Biochemist: The target is the carbon storage regulator of Gammaproteobacteria, an RNA-binding protein, and the binder is a nanobody, numbered sequentially along its chain.

Target sequence: MLIISRKDAESIVIRPSDDVDPQTTLADLFQDGPIEITVFSAGGSRVKMGVQAPSQLSIWRKDAQDDVAA

Starting nanobody: QVQLVESGGGLVQAGGSLRLSCAASGLTFSRYPMGWFRQAPGKEREFVAAIDVDGDTFYADSVKGRFTISRDNSKNTQYLQMNSLKPEDTAVYYCAALRSYGGRGTVGQDYWGQGTQVTVSS

Computed backbone of the complex, before any changes:
């Protein structure tokens, strides 16, 4: 599970990991369960949530700072 | 090797309190969000609470106002203070080190402890 908070106009992006086999079926991709997003708190300036996703999917912040994190 | 070791579980009467501890080794503790999950017999493991690297806290609705998560980076330990315990809180409680962001999305895997039993009697 990824724990994350987002504010107005911010996003998360879910996409295949770079190493996913292109022959992977939808049944195989989701065999361990669905993508599940649980909101823990929405009353403040930020939405607090948990994102559970299959291991073959990568979760990104829309404002991810690849050039800052490098 | 990553190790997460829970302690502080046990038997308590309804309305009572327990404090769980989780000592971590084999990882850079300050870089991991930490969490607690629980599993009752015949149920799926469910999220309880988490604390991120900046100290922001996340709670399942069922425990808000009763449970408080905290961390001490100098001791590589996280804590769950459980107050006003109910029989429904009876479960095995698992410590987790949760995967975090790298510069290109989520990196690594979650790490799990062996669990500690919490039993709340009526």
């Amino acid at each position: 599970m990824l724990i994350i908070s987002r504010k107005d106009a911010e996003s998360i992006v879910i996409r295949p990991s770079d190493d996913v086999d292109p022959q992977t079926t939808l049944a195989d991709l989701f065999q361990d369960g669905p993508i599940e997003i649980t909101v823990f708190s929405a009353g403040g300036s930020r939405v607090k949530m948990g994102v559970q996703a299959p291991s073959q999917l990568s979760i990104w912040r829309k404002d991810a700072q690849d050039d800052v994190a490098a | 090797q990553v190790q997460l070791v829970e302690s502080g579980g046990g038997l308590v009467q309804a309305g009572g309190s327990l404090r769980l501890s989780c000592a971590a080794s084999g990882l850079t503790f300050s870089r991991y969000p930490m969490g607690w999950f629980r599993q009752a017999p015949g149920k799926e493991r469910e999220f309880v609470a988490a604390i991120d690297v900046d100290g922001d806290t996340f709670y399942a609705d069922s425990v808000k106002g009763r449970f408080t998560i905290s961390r001490d980076n100098s001791k590589n330990t996280q804590y769950l203070q459980m107050n006003s315990l109910k029989p429904e809180d009876t479960a095995v409680y698992y410590c987790a080190a949760l995967r975090s962001y790298g510069g290109r999305g989520t990196v690594g895997q979650d790490y799990w402890g062996q669990g500690t039993q919490v039993t709340v009697s009526s």

What is the site like?

Structural biologist: It is mostly strands, including the target's L2 to S5, F40, K48 and L57 to R61, with M1 at the chain's tip. All structures and binding effects here are model predictions, and experiments might show otherwise.

Biochemist: Starting in the binder's CDR3, what about T to W at position 106?

Structural biologist: That is predicted to be harmful. T106 lies against the target's L2 and I59 and hydrogen-bonds to the I59 backbone. The mutant has no reliable pose, perhaps because tryptophan is too bulky there.

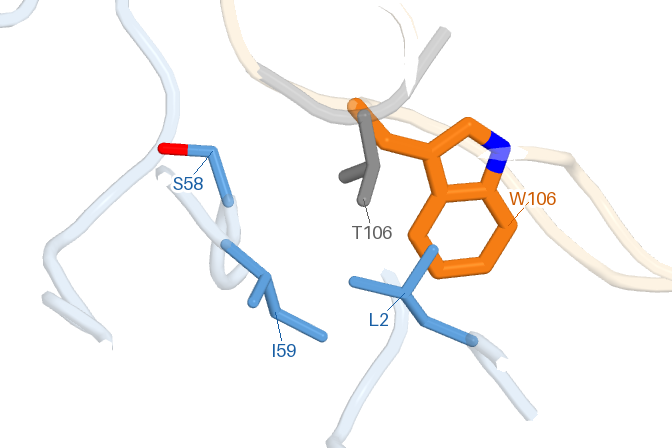
T to W at position 106 near target L2, S58 and I59, with the old side chain gray, the new one orange and target residues blue. These views use one predicted model apiece and draw its polar contacts as dashes; the description keeps to bonds found in a majority of the models.

Biochemist: And R to K at position 104 with G to D at position 105?

Structural biologist: The pair is predicted to be harmless, with no gain, so the starting design remains the incumbent. Lysine still rests on the target's W60 but loses arginine's backbone hydrogen bond to it. G105 grazes target S58 to W60, while aspartate makes no lasting contact.

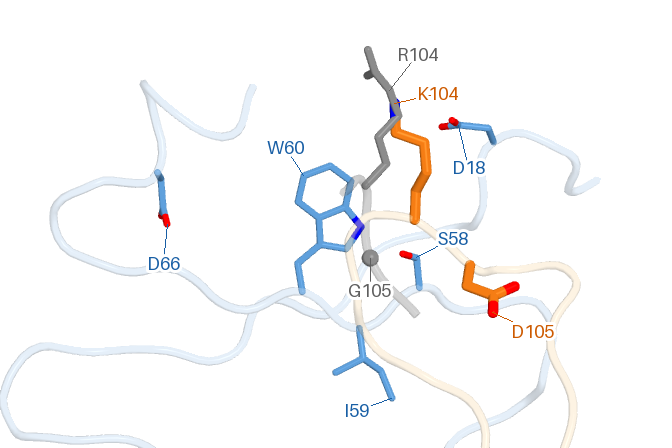
R to K at position 104 and G to D at position 105, with target D18, S58, I59 and W60.

Biochemist: What does G to N at position 103 do?

Structural biologist: It is computed to be favorable, giving a new incumbent. Glycine has no stable contact and asparagine only brushes the target's W60, so the contacts hardly explain it.

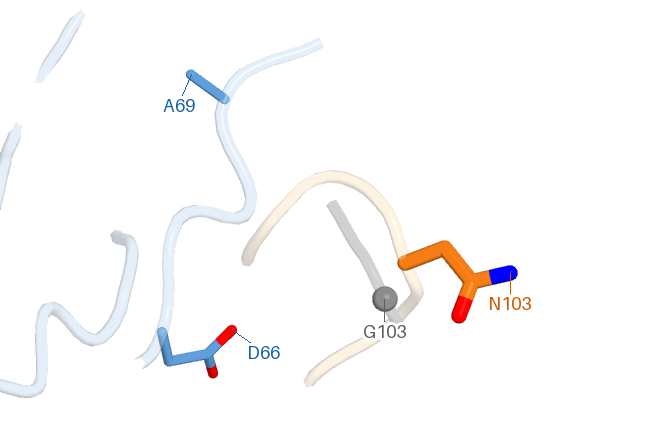
G to N at position 103, with target D66 and A69.

Biochemist: How about G to M at position 105?

Structural biologist: This change is predicted to be harmful. Where glycine skims the target's S58 to W60, methionine leaves the pose uncertain. Aspartate was tolerated in a pair, so merely having a side chain seems not to be the trouble.

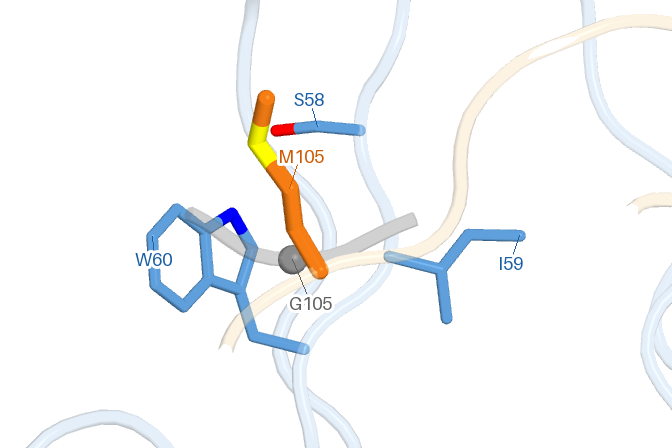
G to M at position 105, with target S58, I59 and W60.

Biochemist: And G to V at position 105?

Structural biologist: Valine is computed to be strongly unfavorable. Again no dependable pose emerges, and its branching may restrict a loop that glycine leaves flexible.

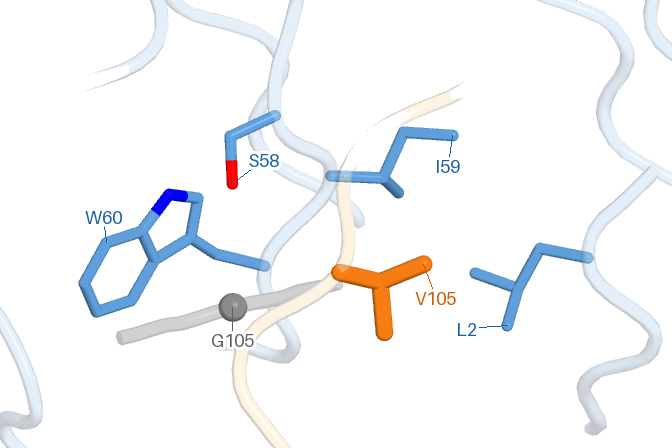
G to V at position 105, overlaid on the earlier pose, with target L2 and S58 to W60.

Biochemist: What about G to L at position 105 with T to L at position 106?

Structural biologist: Together they are predicted to be very harmful. No trustworthy pose remains to show whether threonine's bonds to target I59 survive. Either change could be responsible.

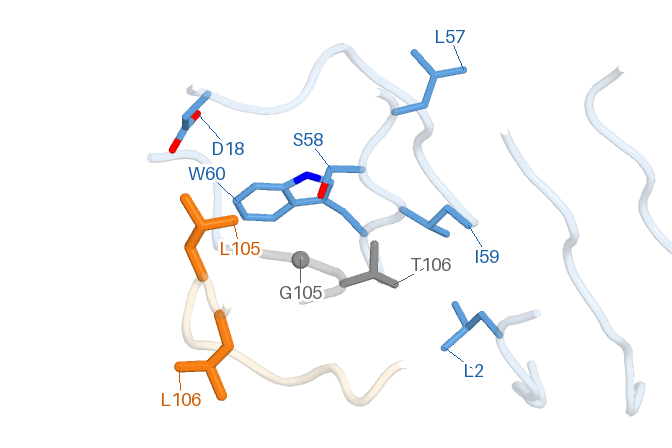
G to L at position 105 and T to L at position 106, overlaid on the earlier pose, with target L2 and L57 to W60.

Biochemist: Take Y to Q at position 32, in CDR1, with R to S at position 104.

Structural biologist: That mutant is computed to be favorable and becomes the incumbent. Neither residue at 32 holds a contact. Serine stays on the target's W60 but gives up arginine's salt bridge to D18, backbone bond to S58 and packing on A70. Meanwhile the binder's R99 gains hydrogen bonds to the target backbone at M1, A53 and L57. CDR3 may settle differently, though neither change can be credited alone.

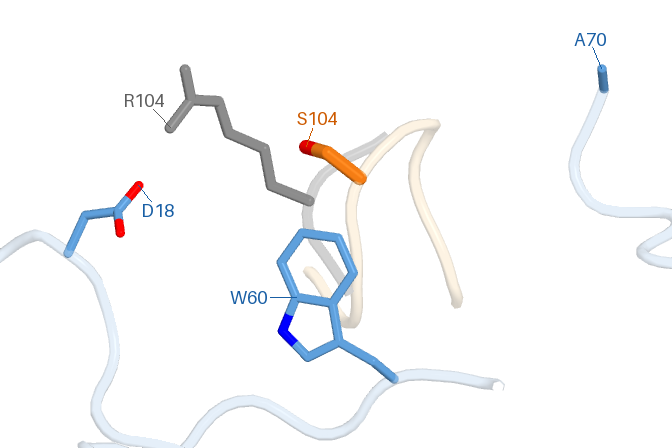
R to S at position 104, with target D18, W60 and A70.

Biochemist: In CDR2, what happens with F to L at position 58?

Structural biologist: It is predicted to be severely harmful. F58 spans the target's I3, I4, F40 and K48, and leucine yields no reliable pose. Being hydrophobic is apparently not enough.

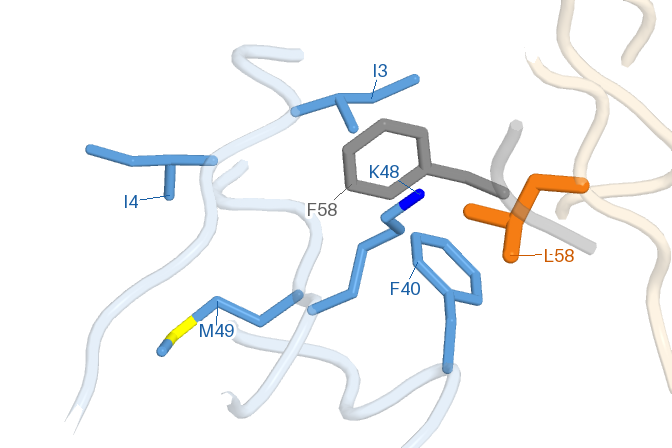
F to L at position 58, with target I3, I4, F40 and K48.

Biochemist: Back in CDR3, Y to K at position 101?

Structural biologist: Lysine is computed to be highly unfavorable. Tyrosine packs against the target's L2, I4 and R61, whereas lysine just grazes L2 and I3. The binder's T57 also loses its bond to K48, and F58 leaves I4. A charged chain probably cannot replace a ring on this largely nonpolar patch.

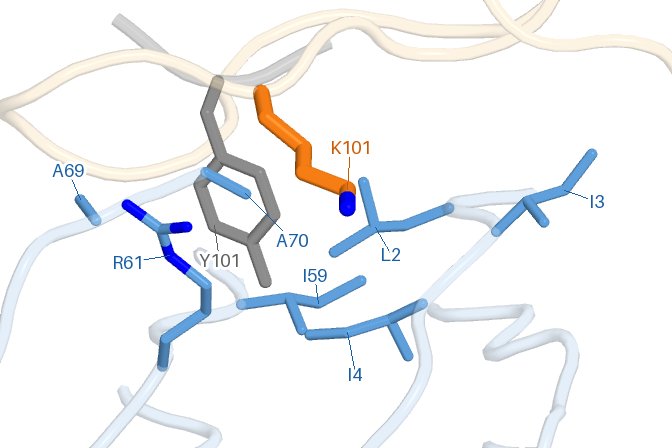
Y to K at position 101, with target L2, I3, I4 and R61.

Biochemist: And L to Y at position 98?

Structural biologist: That is predicted to be very harmful. L98 sits against the target's I3, and tyrosine leaves the binding mode unresolved, possibly through crowding.

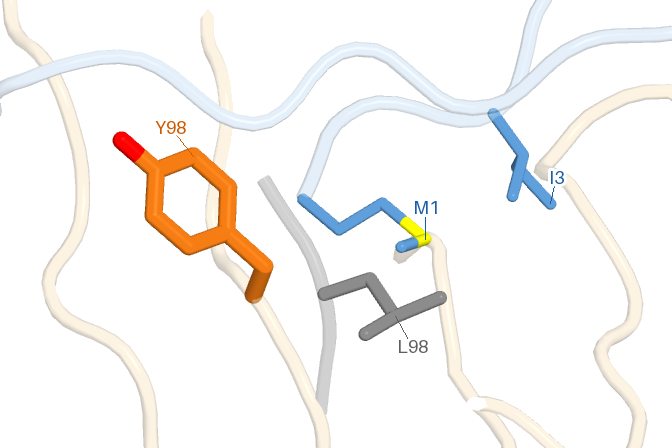
L to Y at position 98, overlaid on the earlier pose, with target M1 and I3.

Biochemist: What of N to G at position 103 with V to G at position 107?

Structural biologist: These changes are predicted to be helpful, and both enter the incumbent. N103 only brushes the target's A69, and neither V107 nor the new glycines keep a contact. The binder's T106 lets go of L2 and I59, while G102 now bonds to I59, backbone to backbone. Added flexibility may allow that exchange.

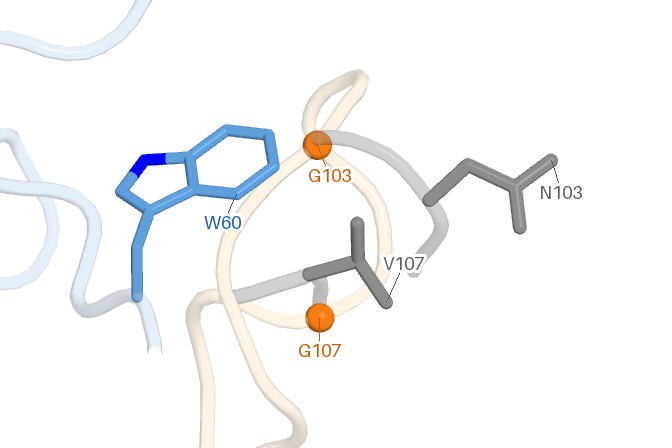
N to G at position 103 and V to G at position 107, with the old binder overlaid on the new pose and target W60.

Biochemist: How do L to E at position 98 and Y to S at position 101 fare?

Structural biologist: They are computed to be strongly unfavorable. Leucine covers the target's I3, and tyrosine covers L2, I4, W60 and R61. The polar replacements give no credible pose, plausibly because that cover is gone.

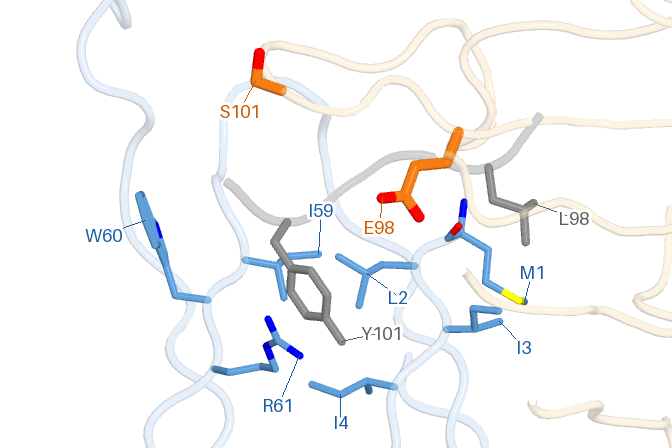
L to E at position 98 and Y to S at position 101, overlaid on the earlier pose, with target L2, I3, I4 and R61.

Biochemist: And F to M at position 58?

Structural biologist: Methionine is predicted to be very harmful. It keeps the target's I3, F40 and K48 but misses I4. Elsewhere, the binder's P33 leaves I3, F47 leaves M1, and D56 loses its salt bridge to K48. The rigid ring may steady the whole interface.

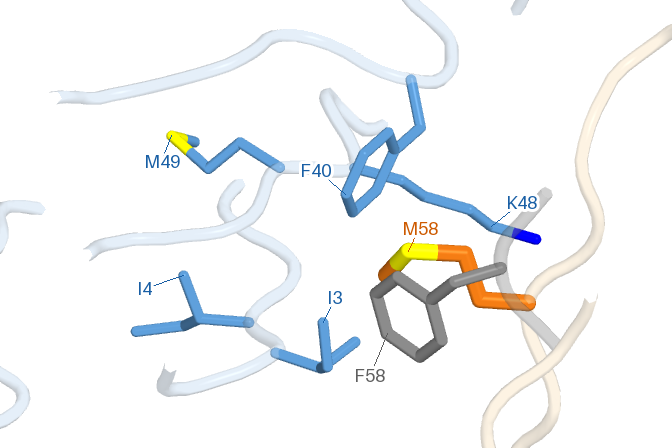
F to M at position 58, with target I3, I4, F40 and K48.

Biochemist: In CDR3, what about D to E at position 110?

Structural biologist: The change is computed to be favorable and is carried forward. Both acids hydrogen-bond to the backbone of the target's M1. The binder's Y101 gains a bond to the I3 backbone, although R99 comes off I59. The longer reach may let the loop sit better.

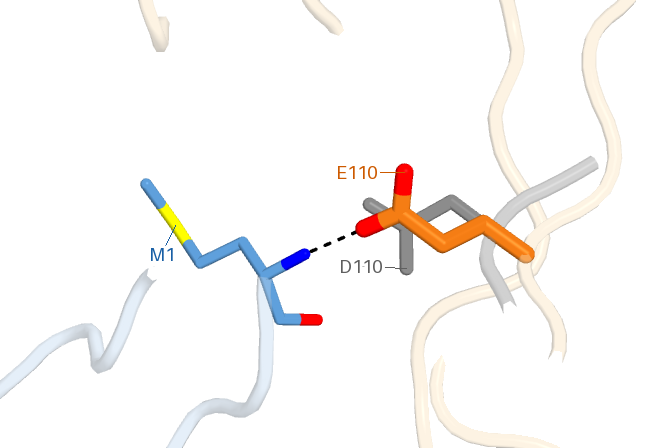
D to E at position 110, with target M1.

Biochemist: In CDR2, A to I at position 50?

Structural biologist: This one is predicted to be severely harmful. Alanine fits against the target's I3, but isoleucine meets F40 instead and the pose shifts, suggesting too little room. The binder's D52 and D54 gain salt bridges to K48, and F58 reaches S41. However, F58 leaves I3, F47 leaves M1, and T57 loses its K48 bond.

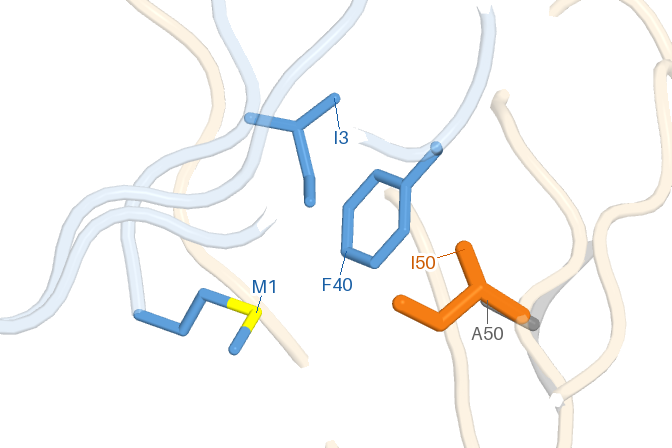
A to I at position 50, with the old binder overlaid on the new pose and target M1, I3 and F40.

Biochemist: What about F to Y at position 58 with Y to A at position 59?

Structural biologist: The combination is computed to be highly unfavorable. The new tyrosine hydrogen-bonds to the target's K48 but misses I4, and position 59 loses its light touch on F40. The binder moves: L98 reaches M1, but P33 and A50 leave I3 and T57 loses its K48 bond. The hydroxyl cannot be blamed alone.

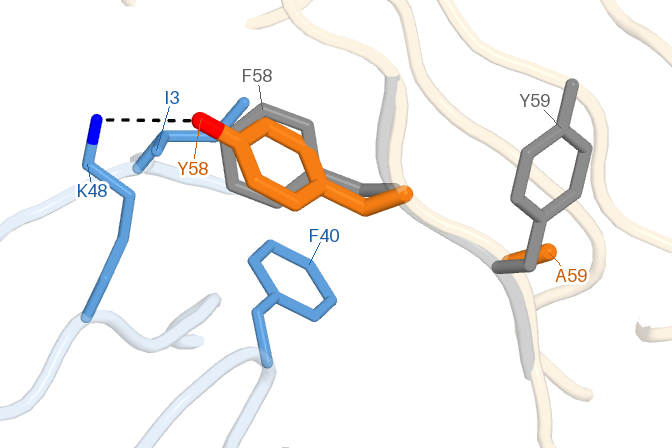
F to Y at position 58 and Y to A at position 59, with the old binder overlaid on the new pose and target I3, F40 and K48.

Biochemist: And E to I at position 110?

Structural biologist: Isoleucine is predicted to be very harmful. It lies against the target's M1 but cannot make glutamate's hydrogen bond. The backbone bonds to target I3 and I59, from the binder's Y101 and G102, also vanish, so the acid may anchor CDR3.

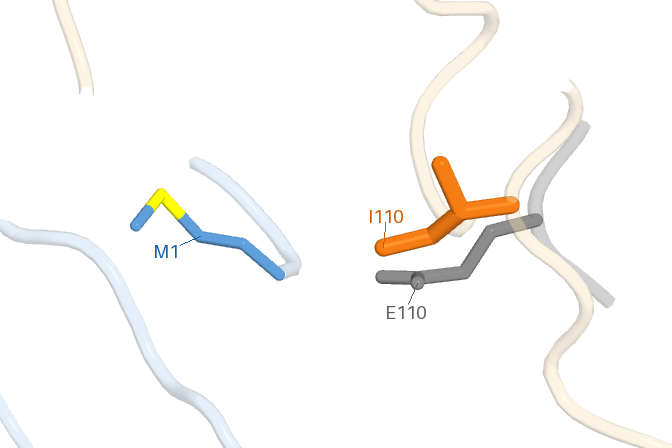
E to I at position 110, with target M1.

Biochemist: In CDR2, what does D to N at position 52 do?

Structural biologist: It is computed to be unfavorable, so the incumbent stands. Asparagine packs against the target's I3, which aspartate scarcely reaches. The contacts do not explain the loss, though the missing charge may matter.

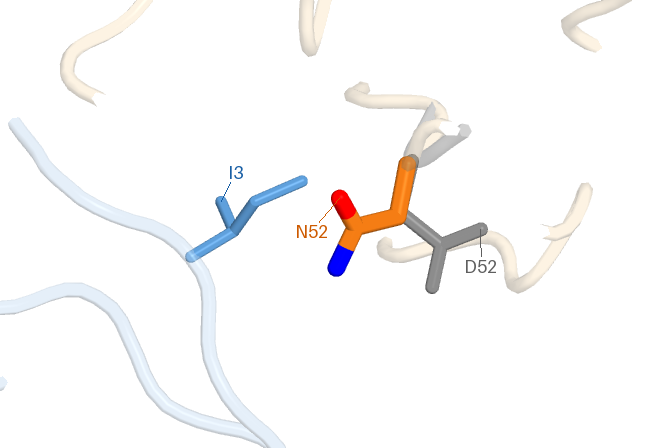
D to N at position 52, with target I3.

Biochemist: Which design comes out best?

Structural biologist: The incumbent, which carries Y to Q at position 32, R to S at position 104, V to G at position 107 and D to E at position 110. It is predicted to bind far better than the start, with a confidently modelled interface.

Final nanobody: QVQLVESGGGLVQAGGSLRLSCAASGLTFSRQPMGWFRQAPGKEREFVAAIDVDGDTFYADSVKGRFTISRDNSKNTQYLQMNSLKPEDTAVYYCAALRSYGGSGTGGQEYWGQGTQVTVSS

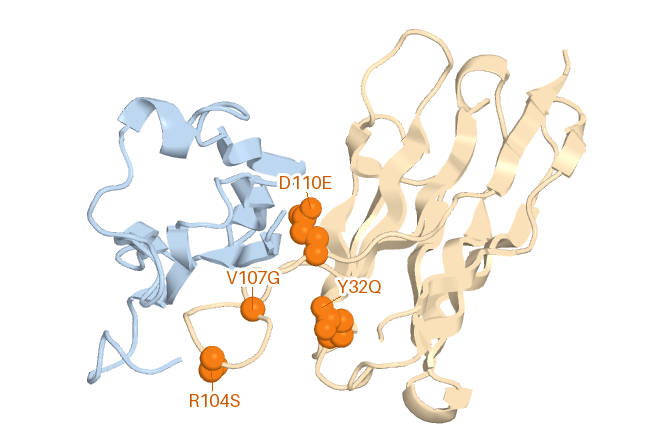
The final complex, with the target pale blue, the binder pale orange and side chains that differ from the start as orange spheres.

Biochemist: So what does this target want from a binder?

Structural biologist: The predictions favor close nonpolar packing around the target's M1 to I4 and F40. On the binder, that means phenylalanine at 58, tyrosine at 101, leucine at 98 and a small alanine at 50, supported by P33, F37 and F47. They also favor polar anchors: glutamate at 110 for the M1 backbone, D56 and T57 for K48, and R99 and G102 for the backbone along the target's edge.

They argue against extra bulk at 50, 98 or 106, hydrophobic side chains at 105 or 110, losing the ring at 58 or 101, and neutralizing D52. New salt bridges appear to be a poor trade when the packing on the target's I3 slips.